# Design review: a minibinder against a Kribbella RimI-like enzyme

The target was a ribosomal protein S18 acetylase RimI-like enzyme from Kribbella, and the sequence used may represent one domain of it. Its binding site spanned helices, strands and loops, and was largely polar and charged, with a small aromatic patch.

Target sequence: MQIRSYVDADLARLIDLTIDTFGPFFEDSFRPLVGETIFTRQHGDWRGDYHQEVAGLHDPAQHKYVAIAEENGVLLGYVAWNVEPARSKGTVALLAVSAAYRRSNAGTALCEHAFEAMRAAHAEYVEIGTGGDDFHAPARAFYESLGCVKLPLAVYFREL

Starting minibinder, 82 residues: MSSFLRDIIILYGGYVDPETQEELERMYEELKEELKKVSEEEKDALIKKFTNDVMSFMRSNGYHRMVPFSQIYKAVKDSLAE

Predicted complex (target, then binder):
Amino acid sequence: MQIRSYVDADLARLIDLTIDTFGPFFEDSFRPLVGETIFTRQHGDWRGDYHQEVAGLHDPAQHKYVAIAEENGVLLGYVAWNVEPARSKGTVALLAVSAAYRRSNAGTALCEHAFEAMRAAHAEYVEIGTGGDDFHAPARAFYESLGCVKLPLAVYFREL
Amino acid sequence: MSSFLRDIIILYGGYVDPETQEELERMYEELKEELKKVSEEEKDALIKKFTNDVMSFMRSNGYHRMVPFSQIYKAVKDSLAE
């Protein structure tokens, strides 16, 4: 397994992996939870939103970086992170690992790569967001296994 | 306060700290100046880049609410049209 910096040729594969990884949340968790009206207004075009979001993850001029885990030309996963030098702070924006390699150490290797890059940029801590729902339970367990401390938050919806 | 900033505050749950608000306004003023310097064909790409920059900036400041690209993009477009 090799970890390397993103290049523009990677974009299509990252979009596909992002949609495959996180798409089930929107259709199988969020939509039935909040109902059709809220889903349509909030995330009715979640695929299009990911096309635009993933295209903006890599922008080193804005301290936004992406690294790829790859083996024999196969995408294992990626991590997107930001640094804010004035606040000595890092942020993990997205982390996705291919379902075929879920039991590999790719997620850990990607996060440790991002943490080392943040340290090199003089970040003193990192903040990572994930959901509190059942779909995101594996992500919560993973970040806790890395030594992250959880601050639980809640978001509420109500149709009017 | 700009219509953009008002819409961002609403989209992120009704509260954004003063320092984050100040930087959002500075970013928005910079976008308006850059839009004067580019062709009409280039403007939408700048707005999309700005939308991604806002998303990343809000995440970096601890605002982890799942606000979709399309809603921020609309807030920017609506504010620019005033």

None of these binders was made or assayed, so all structures and binding outcomes are predictions.

At the start, binder helix 3 ran from target Q52, E53 and G56 toward the strands carrying K64, N82 and K89. The binder loop that followed reached target E127, F25, F26 and H43, and helix 4 began beside target D49. A script chose the replacements, and each design was made from and compared with the incumbent, the best design up to that point. Replacements always refer to binder residues.

## Helix 4 and the approach from helix 3

The first design carried Q71L in helix 4, where the glutamine had hydrogen-bonded to the backbone of target R41. The modelled interaction got stronger, and this design became the incumbent. The leucine only grazed target R41 and Q42, but binder F69 gained packing and a backbone hydrogen bond with target E53, while binder R59 lost its salt bridge to that residue. The benefit may have come from the way helix 4 settled, more than from the leucine's own contacts.

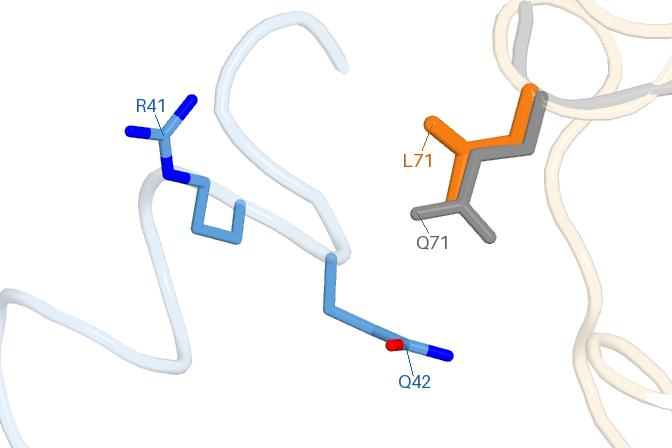
Q71L beside target R41 and Q42, with the old side chain in gray, the new one in orange and target residues in blue. Dashes in these pictures mark polar contacts in a single prediction; the text goes by what most predictions agree on, which may be fewer bonds.

Next came P68L+S70I+L71M. Binder P68 had rested against target H43, binder S70 had hydrogen-bonded to target D49 through both backbone and side chain, and binder L71 had brushed target R41 and Q42. The design was predicted to bind far worse, and no reliable bound arrangement emerged. Isoleucine lacks the hydroxyl that serine offered the target carboxylate, a plausible cost, although the other replacements could have contributed.

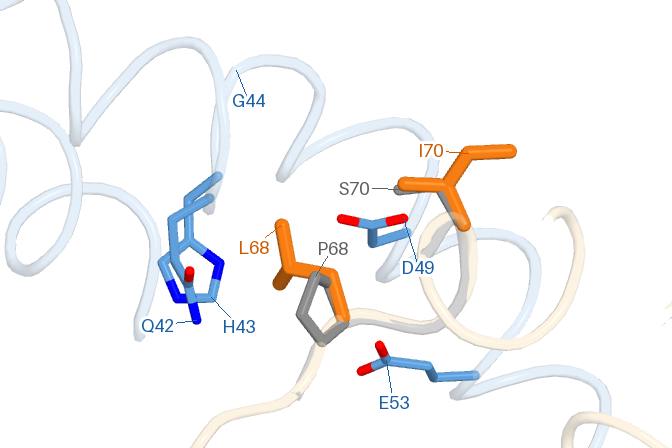
P68L+S70I overlaid on the incumbent's pose, with target Q42, H43, G44, D49 and E53.

K48F+H64E changed a helix 3 lysine that lay against target Q52 and a loop histidine that packed and hydrogen-bonded with target E127. The modelled interaction got much weaker, leaving the binder's placement uncertain. A glutamate at position 64 would probably face the negative charge of target E127, but its effect was not separated from that of K48F.

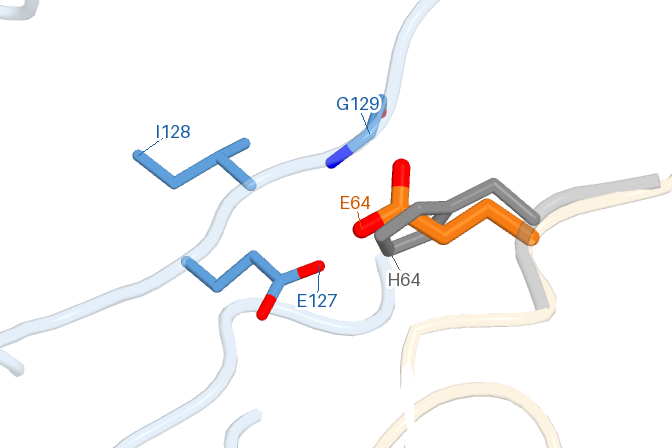
H64E overlaid on the incumbent's pose, near target E127, I128 and G129.

P68N alone replaced the loop proline that sat against target H43. This design was predicted to bind far more weakly, even though the asparagine hydrogen-bonded to target H43 and packed against both it and target D49. The contacts did not explain the loss. One possibility is that proline's restricted backbone had held the loop in shape just ahead of helix 4.

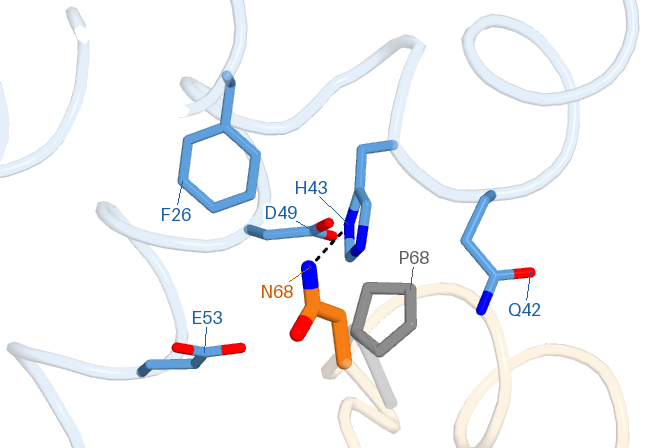
P68N among target F26, Q42, H43, D49 and E53.

P68A+L71F altered the same proline beside target H43, together with the leucine at the edge of target R41 and Q42. Predicted binding was far worse, with no trustworthy pose from which to read contacts. A loosened loop would fit this result too, though the larger side chain at position 71 may have shared the blame.

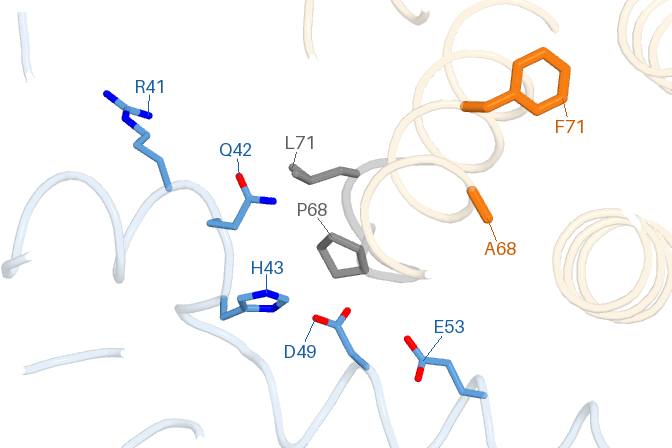
P68A+L71F overlaid on the incumbent's pose, with target R41, Q42, H43, D49 and E53.

In R65Y+F69R, the loop arginine had only skimmed target V155, whereas the phenylalanine had lain across target D49, Q52 and E53, its backbone hydrogen-bonded to the last. The modelled interaction became far weaker, and the complex had no dependable geometry. Arginine might seem suited to such acidic surroundings, but the broad, flat ring may have mattered more than a complementary charge. R65Y could also have been responsible.

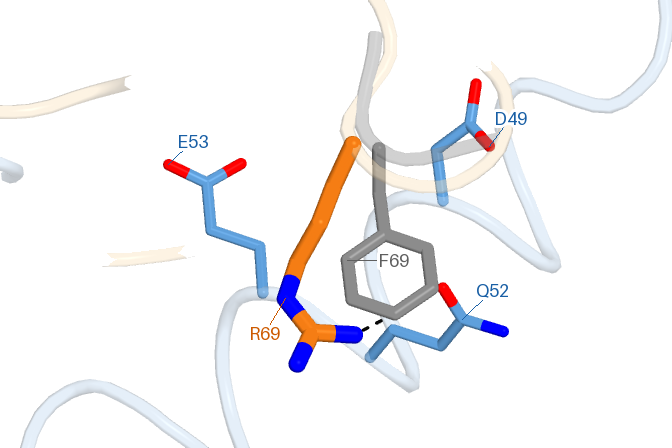
F69R beside target D49, Q52 and E53.

## Helix 3, the adjoining loop and positions outside the site

N52R+M55H changed the face of helix 3. The asparagine had hydrogen-bonded to the backbone of target Q52 and nestled against target G56, while the methionine had leaned on target E53. The design was predicted to bind much worse and could not be placed reliably. A glycine on the target allows a close approach, which a long arginine may have obstructed, and histidine may have been a poor substitute for the flexible methionine.

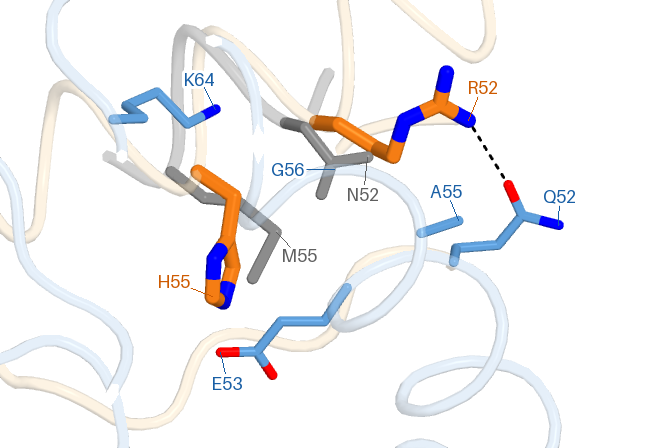
N52R+M55H near target Q52, E53, A55, G56 and K64.

D53P+H64E replaced an aspartate that formed a salt bridge with target K64 while sitting near the like charge of target D59, along with the histidine bonded to target E127. The modelled interaction got far weaker, without a convincing bound structure. Proline probably disturbed helix 3, since it cannot donate a backbone hydrogen bond, and H64E again risked repulsion from target E127. Either could have been enough.

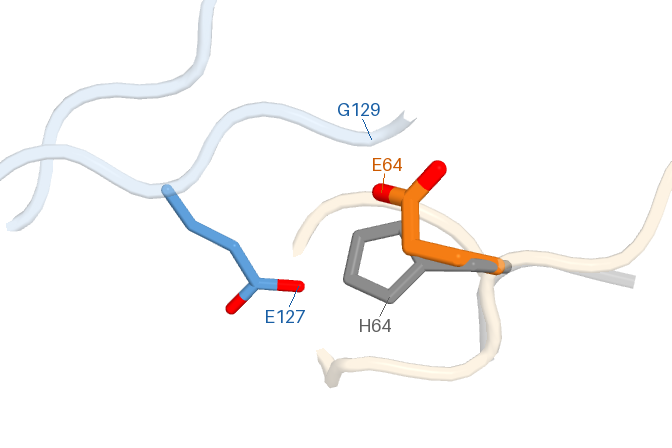
H64E beside target E127 and G129.

T51V+N61S involved a helix 3 threonine with no lasting target contact and an asparagine hydrogen-bonded to target R87. The design was predicted to bind more tightly, and both replacements joined Q71L in the incumbent. The valine likewise made no persistent contact, and the serine only brushed target R87 and K89. No new contact accounted for the gain, which could not be assigned to either replacement, but the hydrogen bond to target R87 appeared dispensable.

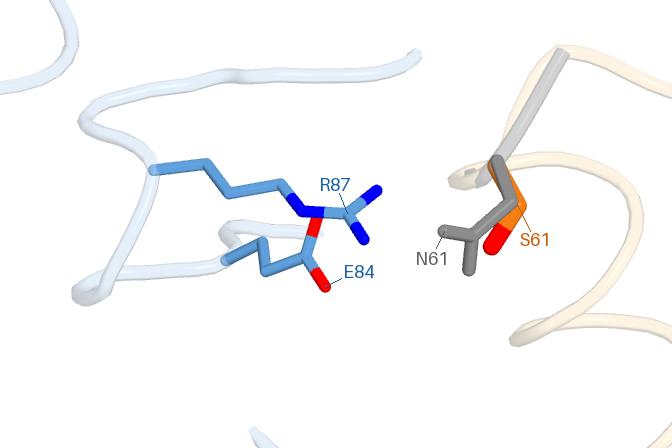
N61S near target E84 and R87.

N52Y+D53E changed the asparagine at target Q52 and G56 and the aspartate near target D59 and K64. Binding was predicted to be far weaker, and the pose was unresolved. Tyrosine may have been too bulky for the close approach to target G56, while the new glutamate retained a negative charge that could repel target D59.

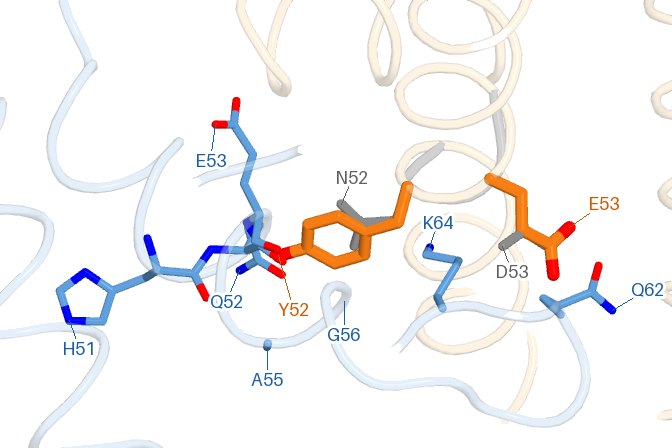
N52Y+D53E overlaid on the incumbent's pose, with target residues including Q52, E53, G56, Q62 and K64.

E19K reversed a charge in binder helix 2, at a position with no consistent target contact. The design was predicted to bind worse. The lysine made no regular contact either, so the interface offered no direct explanation. Longer-range electrostatics or an effect within the binder remained possible.

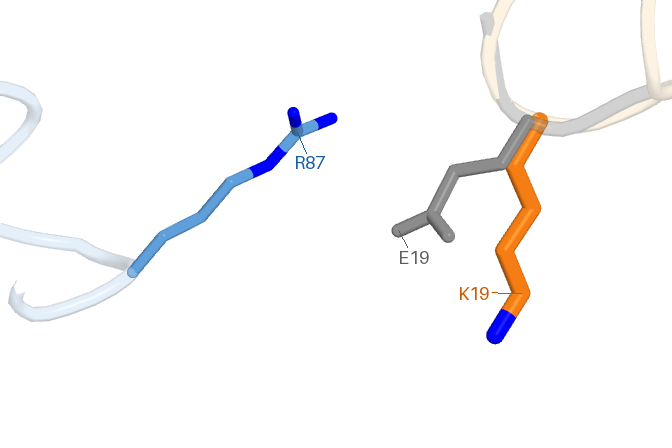
E19K shown with target R87.

N52T+G62N+F69Y spanned helix 3, the loop and helix 4. The asparagine had engaged target Q52 and G56, the glycine had lightly touched target K89 and E127, and the phenylalanine had covered target D49, Q52 and E53. The modelled interaction weakened greatly, and no pose could be trusted. Threonine may have fallen short of the target backbone, the loop may have needed glycine's freedom, or the tyrosine hydroxyl may have lacked room.

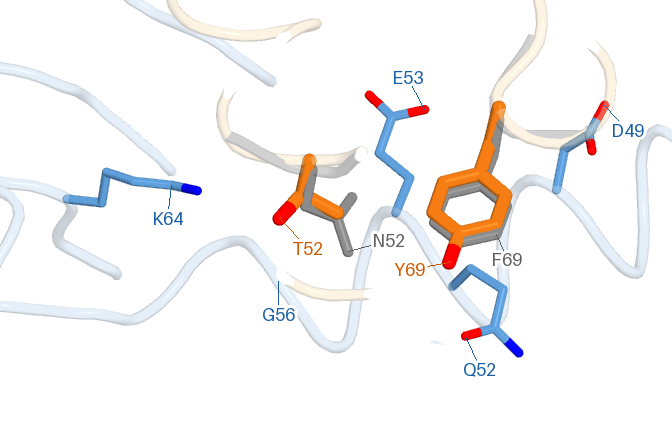
N52T+F69Y with target D49, Q52, E53, G56 and K64.

## The target patch around D59, Q62 and K64

D17E+M27R+D53N combined two positions lacking stable target contacts with the aspartate that paired with target K64 close to target D59. The modelled interaction got stronger, and all three replacements entered the incumbent. Binder N53 hydrogen-bonded to target K64 and packed against target Q62. A neutral amide plausibly kept hold of the lysine while relieving repulsion from target D59, although contributions from D17E and M27R could not be excluded.

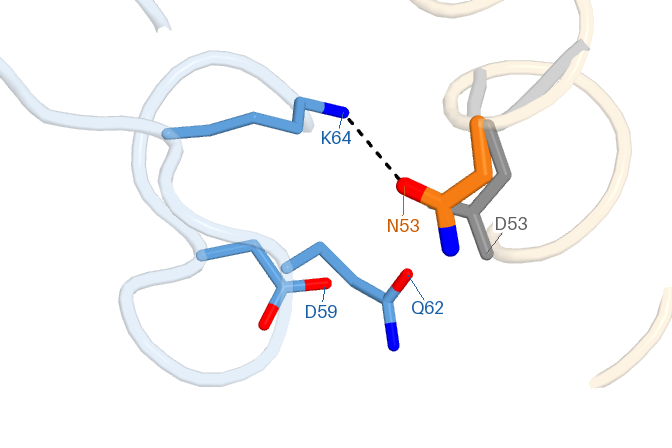
D53N beside target D59, Q62 and K64.

N53D+P68G+L71Q replaced that asparagine at target Q62 and K64, the proline then resting on target H43 and D49, and the leucine near target R41 and Q42. This combination was predicted to bind more weakly. The aspartate recovered its salt bridge to target K64 and its proximity to target D59, the glycine made only glancing contact with target H43, D49 and E53, and the glutamine lay against target Q42. Renewed repulsion, a more flexible loop and the reversal of Q71L were all possible causes.

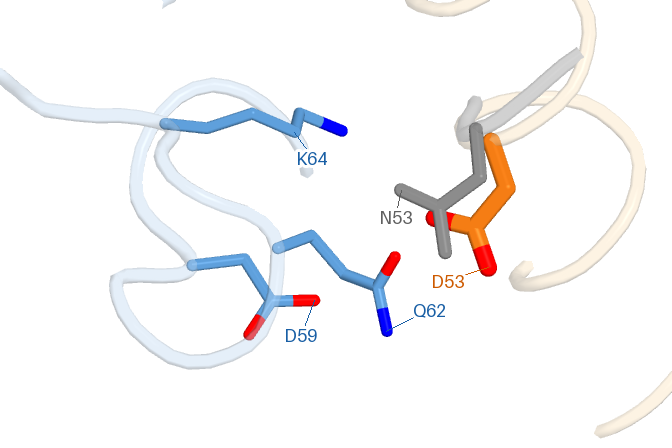
N53D with target D59, Q62 and K64.

N53Y changed only the asparagine that touched target Q62 and hydrogen-bonded to target K64. The modelled interaction got weaker. Tyrosine scarcely engaged either residue, and binder F69 lost its packing and backbone hydrogen bond with target E53. Meanwhile, binder R59 regained its salt bridge to target E53 and binder L71 settled against target Q42. The compact amide seemed to fit better than a ring, with consequences that reached helix 4.

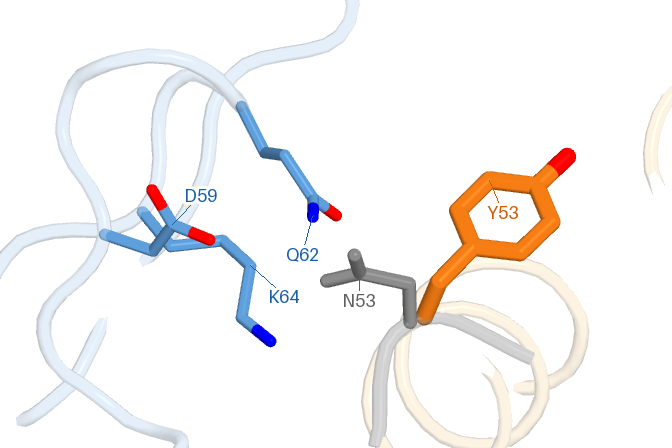
N53Y near target D59, Q62 and K64.

## Contacts along the target helices

K48Q+M55Q replaced the lysine lying along target Q52 and the methionine against target E53. The design was predicted to bind worse than the incumbent. Each glutamine kept only a faint contact with the corresponding target residue. The nonpolar stretches of lysine and methionine probably supplied useful packing even on this polar surface, though their shares were not isolated.

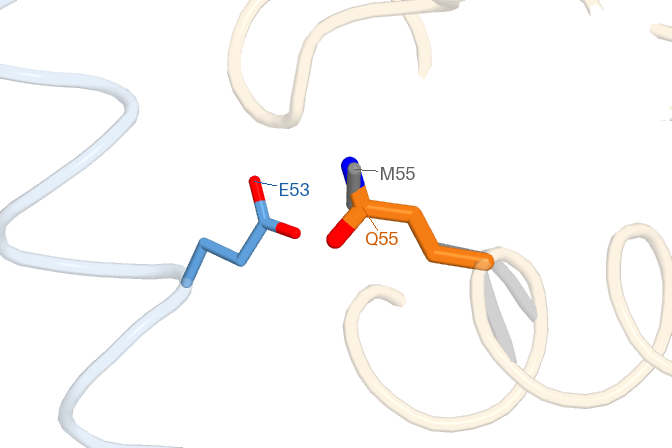
M55Q beside target E53.

N52W exchanged the asparagine that bonded to the backbone of target Q52 and sat against target G56. The modelled interaction got much weaker. Tryptophan preserved that hydrogen bond and packed against target A55 and G56. Elsewhere, however, binder K48 lost its packing with target Q52, binder N53 its hydrogen bond to target K64, and binder F69 its packing with target D49. The large ring probably wedged the surfaces apart.

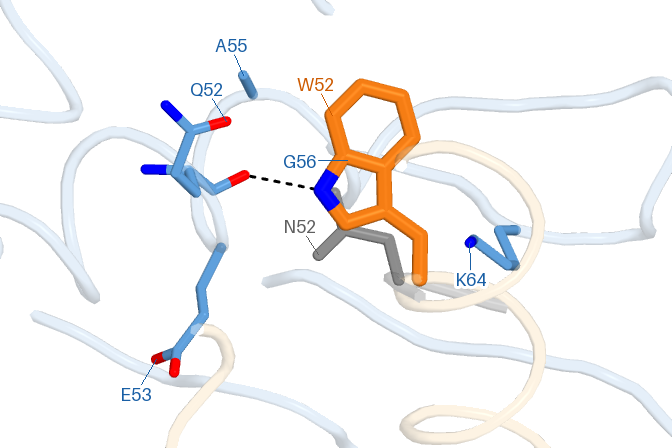
N52W among target Q52, E53, A55, G56 and K64.

L71F enlarged the leucine that grazed target R41 and Q42. The resulting design was predicted to bind more weakly. Phenylalanine packed against target Q42, but binder P68 lost its packing with target D49. Extra bulk at this edge may have shifted the neighboring loop out of its preferred position.

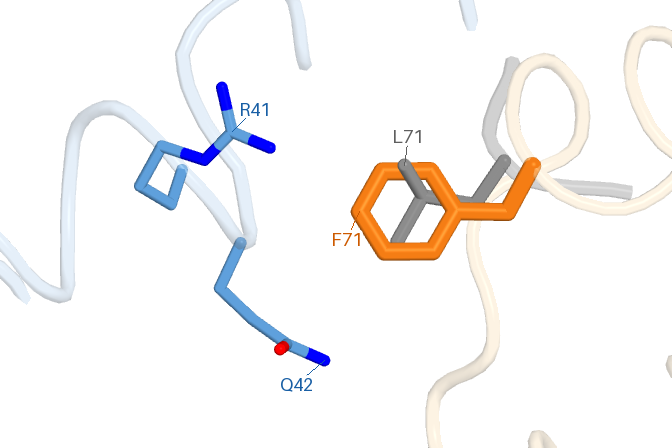
L71F beside target R41 and Q42.

## The interface as a whole

The best design overall was the incumbent carrying D17E+M27R+T51V+D53N+N61S+Q71L. It was predicted to bind far better than the starting minibinder, and its interface was modelled with confidence.

Final sequence: MSSFLRDIIILYGGYVEPETQEELERRYEELKEELKKVSEEEKDALIKKFVNNVMSFMRSSGYHRMVPFSLIYKAVKDSLAE

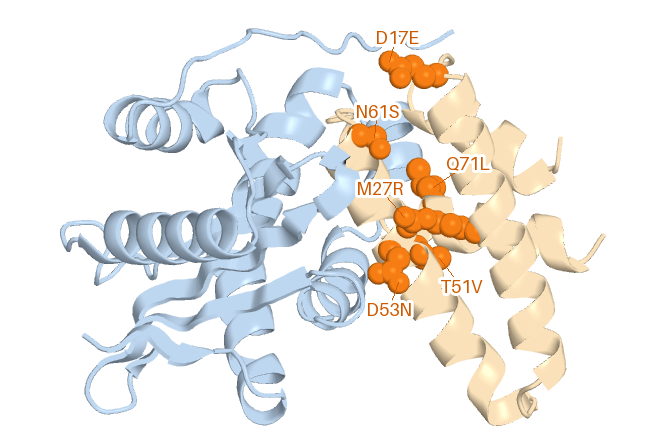
The whole final complex, with the target in pale blue, the binder in pale orange and side chains that differ from the start as orange spheres.

On helix 3, the predictions favored compact, neutral amides at binder positions 52 and 53, the first for the backbone of target Q52 and the second for target Q62 and K64. They also favored keeping the long side chains of binder K48 and M55 against target Q52 and E53. In the loop and helix 4, the preferred set was binder H64 as a hydrogen-bond partner for target E127, rigid P68 against target H43 and D49, aromatic F69 across target D49, Q52 and E53, and small, polar S70 at target D49. Of these four, only the proline was varied alone. At position 71, leucine was favored over both glutamine and phenylalanine.

Other interface positions were never varied. Binder S56 hydrogen-bonded to target K64 and binder S60 to target N82 and K89, while binder R59 lay against target T91 and A93, and binder M66 met the aromatic patch of target F25 and F26.

The predictions argued against large rings at binder positions 52, 53 and 71, against replacing P68, and against lysine at position 19. With less certainty, they disfavored acidic side chains facing target D59 or E127 and proline within helix 3. Overall, they favored side chains that let helix 3, the loop and helix 4 sit on the target together, even where another residue would have made more local contact.